Designing a minibinder for a Naasia PepSY domain-containing protein

The target is a PepSY domain-containing protein from Naasia.

Target sequence: MIQLGTRWAYGATPPSRLTEDVVGIIRDVEVLALEEGGEGDADPRESMWTLTWLEGRPHATLEFITSTGVQYTVTVNSVTGAAEVLVTDDQAESDGWDD

Starting binder sequence: KRRTIRISNEDLNEVVERVMEKMPDEVEKAAKSEKFLERREFRKKAEKLLDDVLDELNPNLDKKEKRFFIRFAMRRMLLILRRLRKAQ

The predicted pose of the binder on its target:
């Protein structure tokens, strides 16, 4: 049996354990990802969110790389507990050469 | 090299509140009219003020960080204004 983390489709209701502040940022991310579009005309509306819990803190990552090469993760600050979004920019992503 | 930009909900709310305080007449009009809220002139003024407020609150942001911050803050502000209109 594979134990799956919590996943849900773009635009669907996020898991009920997430706070309103976290859900709000998830919705913001969905809007921004749709505006940006994906590499190679990928459509974020067909993507999934994956939620993991680390030391009681949520990490919700949209499984989608935008056309600008970024990926969004919604989490909470480990010090303040405030909801935040992490924008990860992998500069080597598009061509495989680094630096 | 992977790079991570952090944008907190608290900072977004603070930036938006300060921008809205700097354009009270426009906020009042945008809260009453979707057409006004959609105007390029309103959006450009809001974006300029977002840029200025971010420089005041966190002058160490680089250009890319600021651009993402402005994108999130603009969407947050538009959402707030639309909610104010529905509450009237």
């Amino acid at each position: 049996m594979i134990q799956l983390g919590t996943r849900w489709a773009y635009g669907a209701t996020p898991p009920s354990r997430l706070t309103e502040d976290v859900v709000g940022i998830i919705r913001d991310v969905e809007v921004l990802a749709l505006e940006e579009g994906g590499e190679g005309d990928a459509d974020p509306r067909e993507s999934m969110w994956t939620l993991t819990w680390l030391e009681g803190r949520p990490h919700a990552t949209l499984e989608f790389i935008t056309s600008t090469g970024v990926q969004y993760t919604v989490t909470v600050n480990s010090v303040t507990g405030a909801a935040e979004v992490l924008v990860t920019d992998d500069q080597a992503e598009s061509d495989g050469w680094d630096d | 090299k992977r790079r991570t930009i952090r944008i907190s909900n608290e900072d977004l709310n603070e930036v938006v509140e300060r921008v809205m305080e700097k354009m009270p007449d426009e906020v009042e009009k945008a809260a009453k009219s979707e057409k006004f809220l959609e105007r390029r002139e309103f959006r450009k003024k809001a974006e300029k003020l977002l840029d200025d407020v971010l420089d005041e609150l966190n002058p160490n942001l680089d250009k890319k960080e600021k651009r993402f911050f402005i994108r999130f803050a603009m969407r947050r502000m538009l959402l707030i204004l639309r909610r104010l209109r529905k509450a009237q």

Every structure described here, and every gain, loss or lack of change in binding, is a computational estimate rather than a measurement.

The first variant mutates the binder with R3Y, T4W and F68Y. In the binder's strand, R3 makes a backbone hydrogen bond with target D89 and T4 rests on target L86, while the helical F68 contacts target V70, Y72 and V87. The predicted outcome is a much less stable complex. The backbone bond survives and W4 adds target T88, but Y68 loses target Y72. Its hydroxyl may suit that nonpolar patch poorly, though the contacts hardly explain so large a drop.

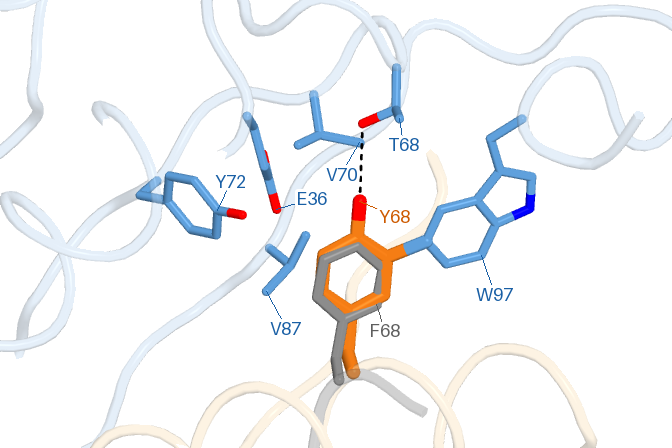
F68Y near target V70, Y72 and V87, with the old side chain gray, the new one orange and target residues blue. In every panel, a dashed line is a polar contact in that particular model; a bond that most other predictions lack is treated as absent in the text.

R2K and I5V alter two strand residues: R2 lies against target T88, and I5 pairs its backbone with target V87. This variant is predicted to bind less strongly than the parent sequence, still the starting design. K2 reaches target D90 as well as T88, and V5 keeps the backbone bond. The contacts offer no clear reason for the decline.

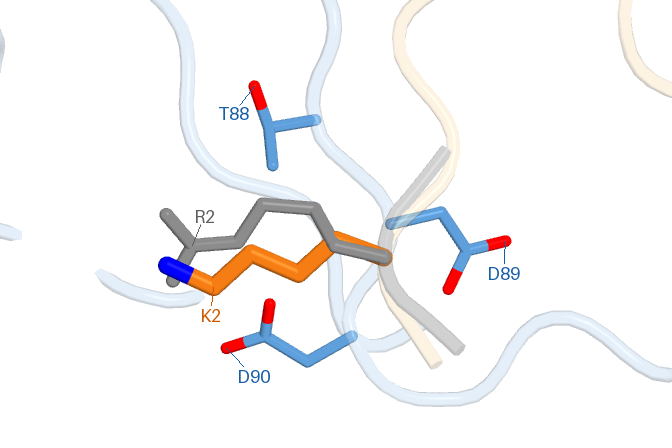
R2K beside target T88, D89 and D90.

Next come I5L, N9W and F68Y. Binder N9 touches target I25 and A83 and bonds to the A83 backbone, while I5 and F68 both meet target V87. The resulting binder is a weaker predicted hit than the parent sequence. W9 spreads onto target D28 and V85, and L5 and Y68 reach target W97, but Y68 again loses target Y72 and binder E10 leaves target A82. Touching more of the target need not mean fitting it better.

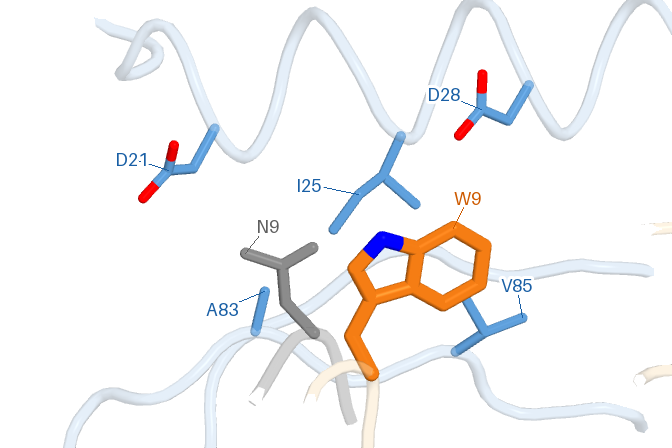
N9W among target I25, D28, A83 and V85.

F68V and R75K change the binder helix where F68 covers target V70, Y72 and V87, and R75 lies along target L32 and forms a salt bridge with E35. In the model, the pair destabilizes the complex. K75 preserves the arginine's contacts, whereas V68 retains only target V87. The likely cost is that valine is too small to cover the nonpolar patch.

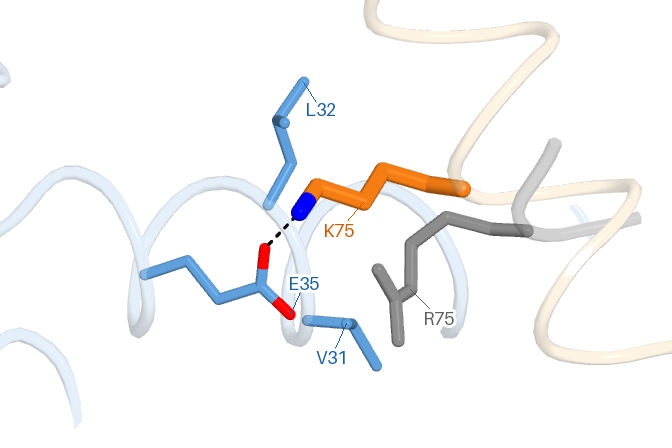
R75K beside target V31, L32 and E35.

T4N and N9Q replace the binder residues that contact target L86 and target I25 and A83, respectively. The variant is expected to bind less strongly than the parent sequence. N4 trades L86 for a hydrogen bond to target T88. Q9 keeps its backbone bond but no longer packs against target A83, and binder I7 loses its packing with target V85. Looser side-chain packing along the paired strands may be responsible.

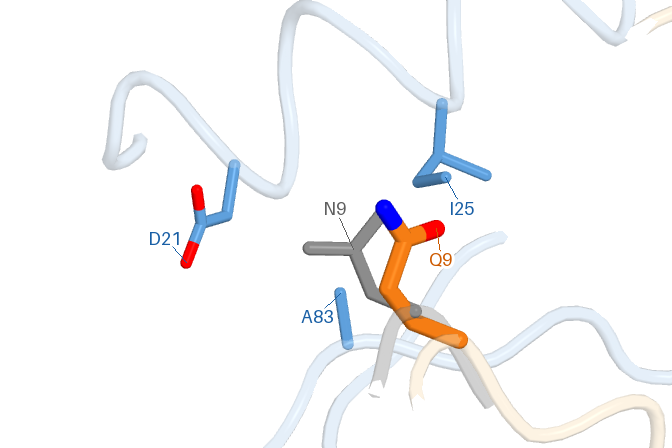
N9Q near target D21, I25 and A83.

K1R and T4F change the binder's first residue, which only grazes target D89 and D90, and the threonine on target L86. This binder is a far weaker computed hit than the parent sequence. R1 remains peripheral, and F4 merely brushes target L86, V87 and T88, although binder I5 gains packing against V87. Threonine favors strand geometry and may fit here better than a ring, but its effect is not isolated.

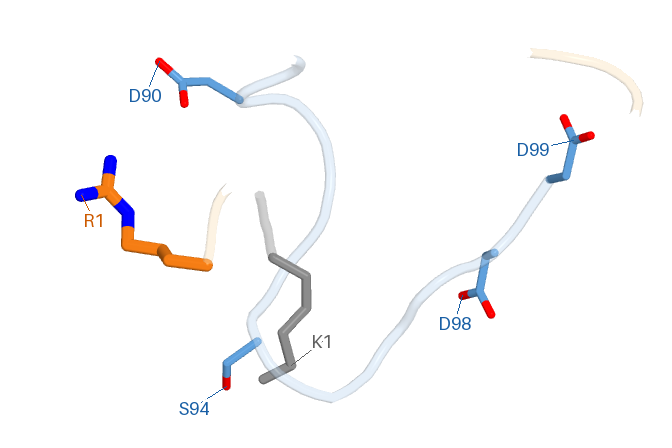
K1R with target D90, S94, D98 and D99.

R2L, I5Y and F72A are tried together. Binder R2 and I5 meet target T88 and V87, while F72 sits among target D28, V29, L32, Y72 and V85. The modelled result is severe destabilization. No reliable binding arrangement emerges, so new contacts cannot be assigned. Removing a ring that spans the target's helix and sheet is a plausible cause, though the strand mutations may contribute.

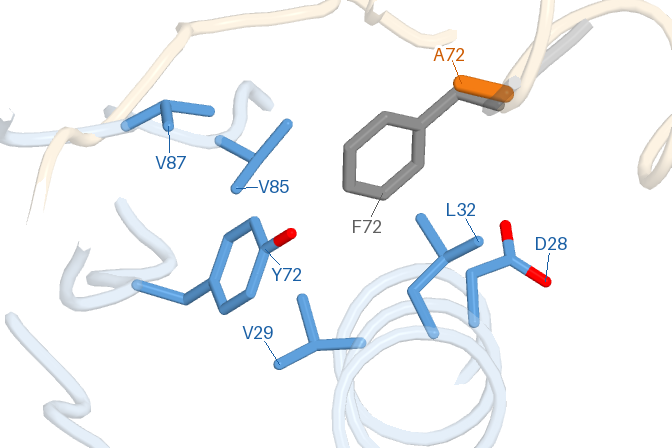
F72A laid onto the parent sequence's pose, among target D28, V29, L32, Y72 and V85.

N9L and R67K replace the binder asparagine beside target I25 and A83 and an arginine with no steady partner. This variant is predicted to bind more strongly, and it becomes the parent sequence. L9 keeps the backbone bond to target A83 and packs against D21 and A83, while K67 meets target W97. Binder R71 gains target L32 and a salt bridge to E35, and binder R6 settles against target E84. Leucine may supply useful nonpolar surface, but either mutation could account for the gain.

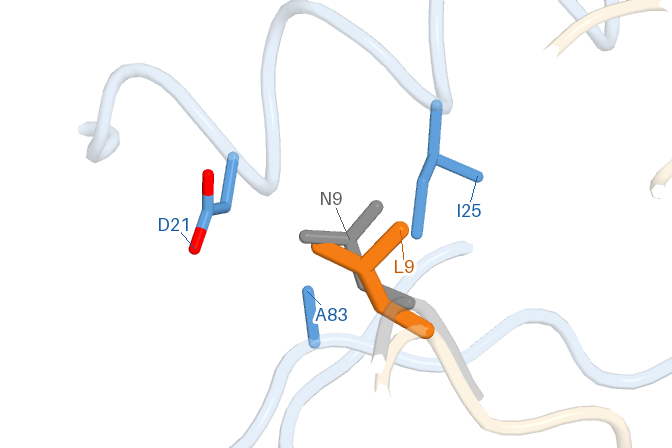
N9L beside target D21, I25 and A83.

R3Y, T4S and S8H all fall in the binder strand, where R3 pairs with target D89, T4 contacts target L86, and S8 skims target A83 and E84. The binder is predicted to be a much weaker hit than the new parent sequence. Y3 adds packing against D89 and H8 hydrogen-bonds to E84, but S4 loses L86 and binder R71 loses its bridge to target E35. Removing both threonine's methyl group and a positive charge near the target's acidic tail may outweigh the additions.

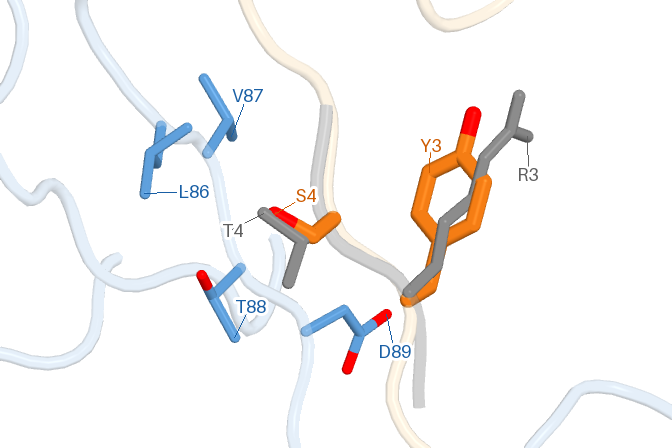
R3Y and T4S along target L86, V87, T88 and D89.

R71K and F72M change neighbors in the binder helix. R71 contacts target L32 and bridges to E35 and E36, and F72 fills the space between the target's helix and sheet. The computed outcome is a greatly destabilized complex. The binder can no longer be placed with confidence. Flexible methionine may be a poor substitute for a flat, rigid ring, although this variant alone cannot separate the mutations.

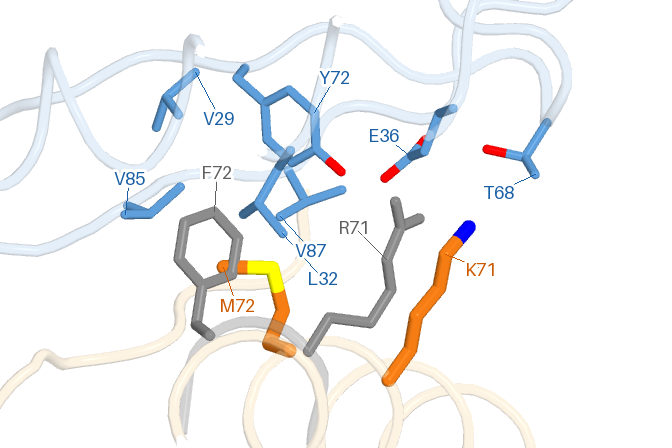
F72M and R71K with target V29, L32, E36, Y72 and V85.

R3M and T4S revisit the binder residues facing target D89 and L86. The variant is expected to bind less strongly than the parent sequence. M3 holds the backbone bond and adds target A92, while S4 again gives up L86. Serine shares threonine's hydroxyl, which suggests that the methyl group provides this packing, though the lost charge at position 3 could also matter.

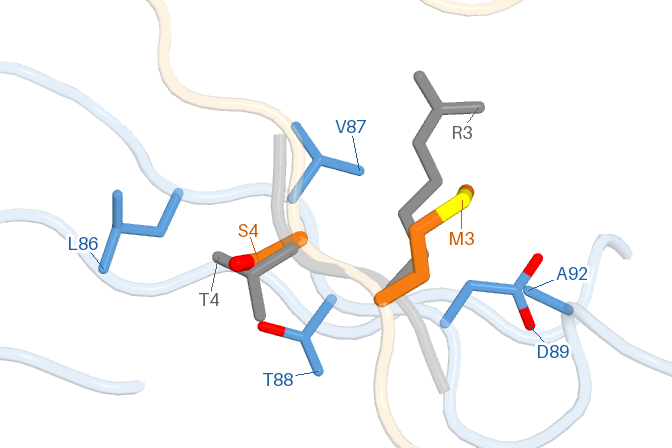
R3M and T4S near target L86, T88, D89 and A92.

R3Q and L9V affect both ends of the strand pairing, with binder R3 bonded to target D89 and L9 resting on target D21 and A83. This binder is modelled as a weaker hit than the parent sequence. Both backbone bonds persist, and V9 touches target I25 in place of D21. Binder I7, F68 and R71 lose side-chain interactions with target V85, Y72 and E35, respectively, suggesting a small shift across the interface.

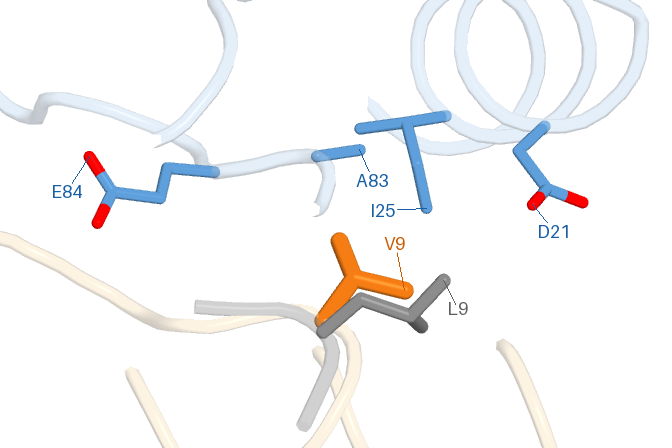
L9V near target D21, I25, A83 and E84.

I5V and K63D shorten the binder residue paired with target V87 and reverse the charge of a lysine bridged to target D98. The predicted effect is strong destabilization of the complex. V5 keeps its backbone bond, but D63 finds no steady partner, and binder E10, F68 and R71 lose interactions with target A82, Y72 and E35. The target's acidic tail probably repels aspartate, though I5V has now appeared in two weakened variants.

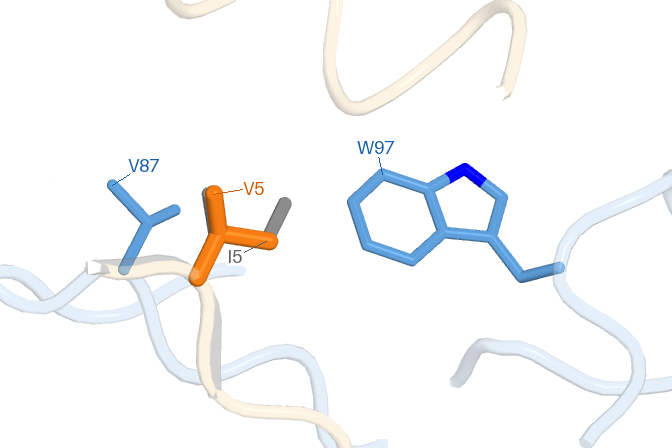
I5V beside target V87 and W97.

R6L, E10F and R83Y follow. Binder R6 bridges to target E84 and lies against L86, E10 touches target A82, and R83 has no steady contact. The variant is expected to bind far less strongly than the parent sequence. L6 retains the packing but cannot form the salt bridge, neither new ring engages the target, and binder R71 loses its bridge to target E35. Lost charge pairing is a reasonable explanation for part of the drop.

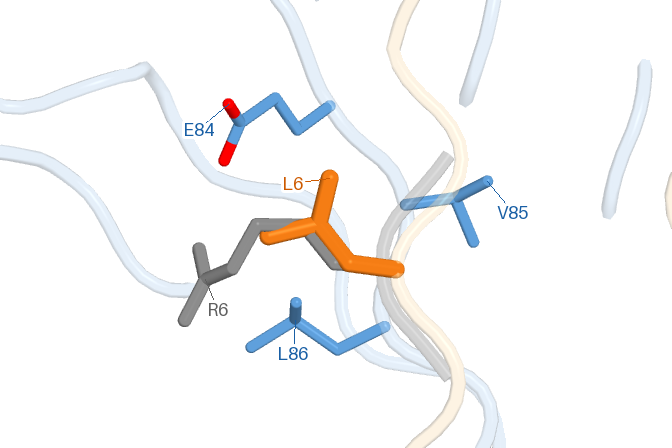
R6L against target E84, V85 and L86.

L9A and R76P replace the binder leucine on target D21 and A83 and the arginine bridged to target D28. The result is a far weaker predicted hit than the parent sequence, with no trustworthy bound structure. Proline removes the charge and lacks the backbone hydrogen that a helix needs, so it may distort the binding helix, while alanine offers little packing.

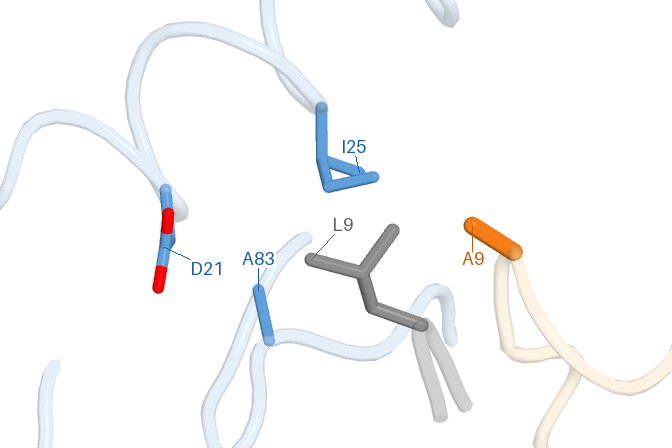
L9A with target D21, I25 and A83.

I70G and R71K change a binder isoleucine without steady target contact and the arginine that engages target L32, E35 and E36. In the model, they stabilize the complex, and both join the parent sequence. G70 stays off the interface, and K71 keeps L32 and the E36 bridge but drops E35. These contacts do not explain the gain. That lysine is acceptable here does suggest that F72M was the main problem in the earlier pairing.

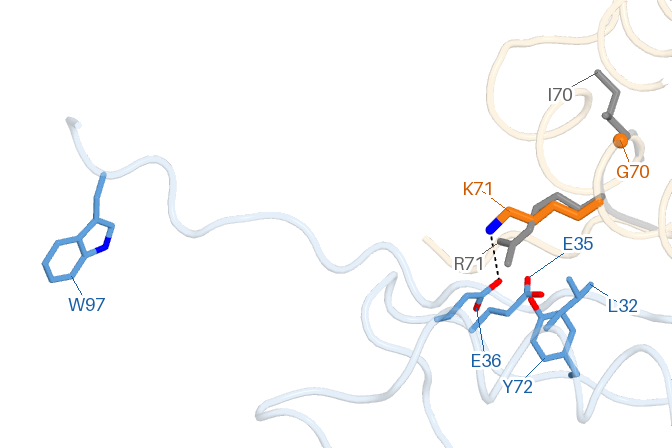
R71K and I70G near target L32, E35 and E36.

F72Y and R75Q add a hydroxyl to the binder ring lying between the target's helix and sheet and replace an arginine that now rests on target D28 and V31. This variant is predicted to bind much less strongly than the parent sequence. The new tyrosine keeps target L32 and V85 but loses target D28, V29 and Y72, and Q75 touches only L32. Binder L9 and F68 also lose packing. The largely nonpolar pocket may have no room or partner for a hydroxyl.

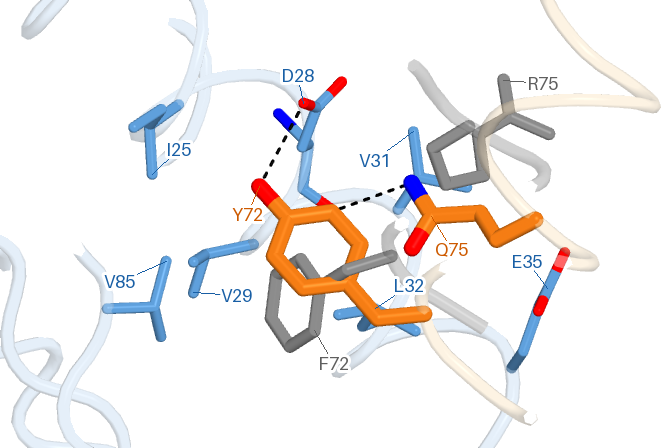
F72Y and R75Q among target D28, V29, V31, L32 and V85.

K1S, D51T and R75V are combined. Binder K1 lightly brushes target D89, D90 and A92, D51 has no steady contact, and R75 lies on target D28 and V31. This binder is a stronger predicted hit, and all three mutations are kept. V75 contacts target D28, V31 and L32, while S1 stays marginal and T51 stays off the interface. Binder L9, K71 and L79 gain packing with target I25, E36 and V31, respectively, although F68 loses target Y72. Valine plausibly suits this nonpolar stretch of the target helix, but it is not tested alone.

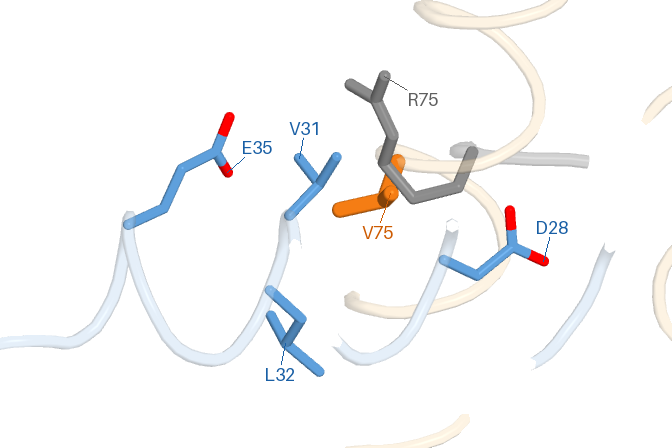
R75V against target D28, V31, L32 and E35.

The best design overall carries K1S, N9L, D51T, R67K, I70G, R71K and R75V. It is predicted to bind far better than the starting design, and its interface is modelled with confidence.

Final binder sequence: SRRTIRISLEDLNEVVERVMEKMPDEVEKAAKSEKFLERREFRKKAEKLLTDVLDELNPNLDKKEKKFFGKFAMVRMLLILRRLRKAQ

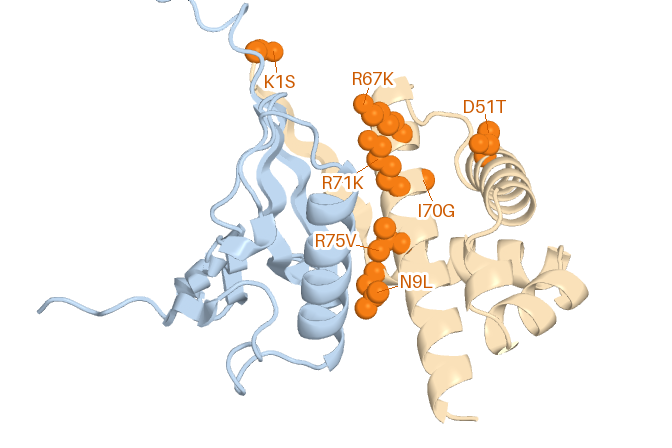
The final complex, with the target pale blue, the binder pale orange and side chains that differ from the start as orange spheres.

The predictions favor a binder that pairs with the target's strand, through backbone bonds from binder positions 3, 5, 7 and 9 to target D89, V87, V85 and A83. Along this stretch they favor arginine at 3, threonine at 4 against target L86, isoleucine at 5, arginine at 6 for target E84, and a medium-sized nonpolar residue, leucine, at 9. Backbone pairing alone appears insufficient, since many variants with weaker predicted binding retain it.

On the binder helix, they favor phenylalanine at 72 between the target's helix and sheet, phenylalanine at 68 over target V70 and V87, and nonpolar side chains at 75 and 79 near target V31. Positive residues at binder positions 64, 71 and 76 pair with target D89, E36 and D28. Because mutations always come in groups, each positional preference is an inference. On that footing, the predictions argue against shrinking or hydroxylating either phenylalanine, putting a bulky ring at position 4, placing proline in the binding helix, and removing or reversing the positive charges at binder positions 3, 6, 63 and 76.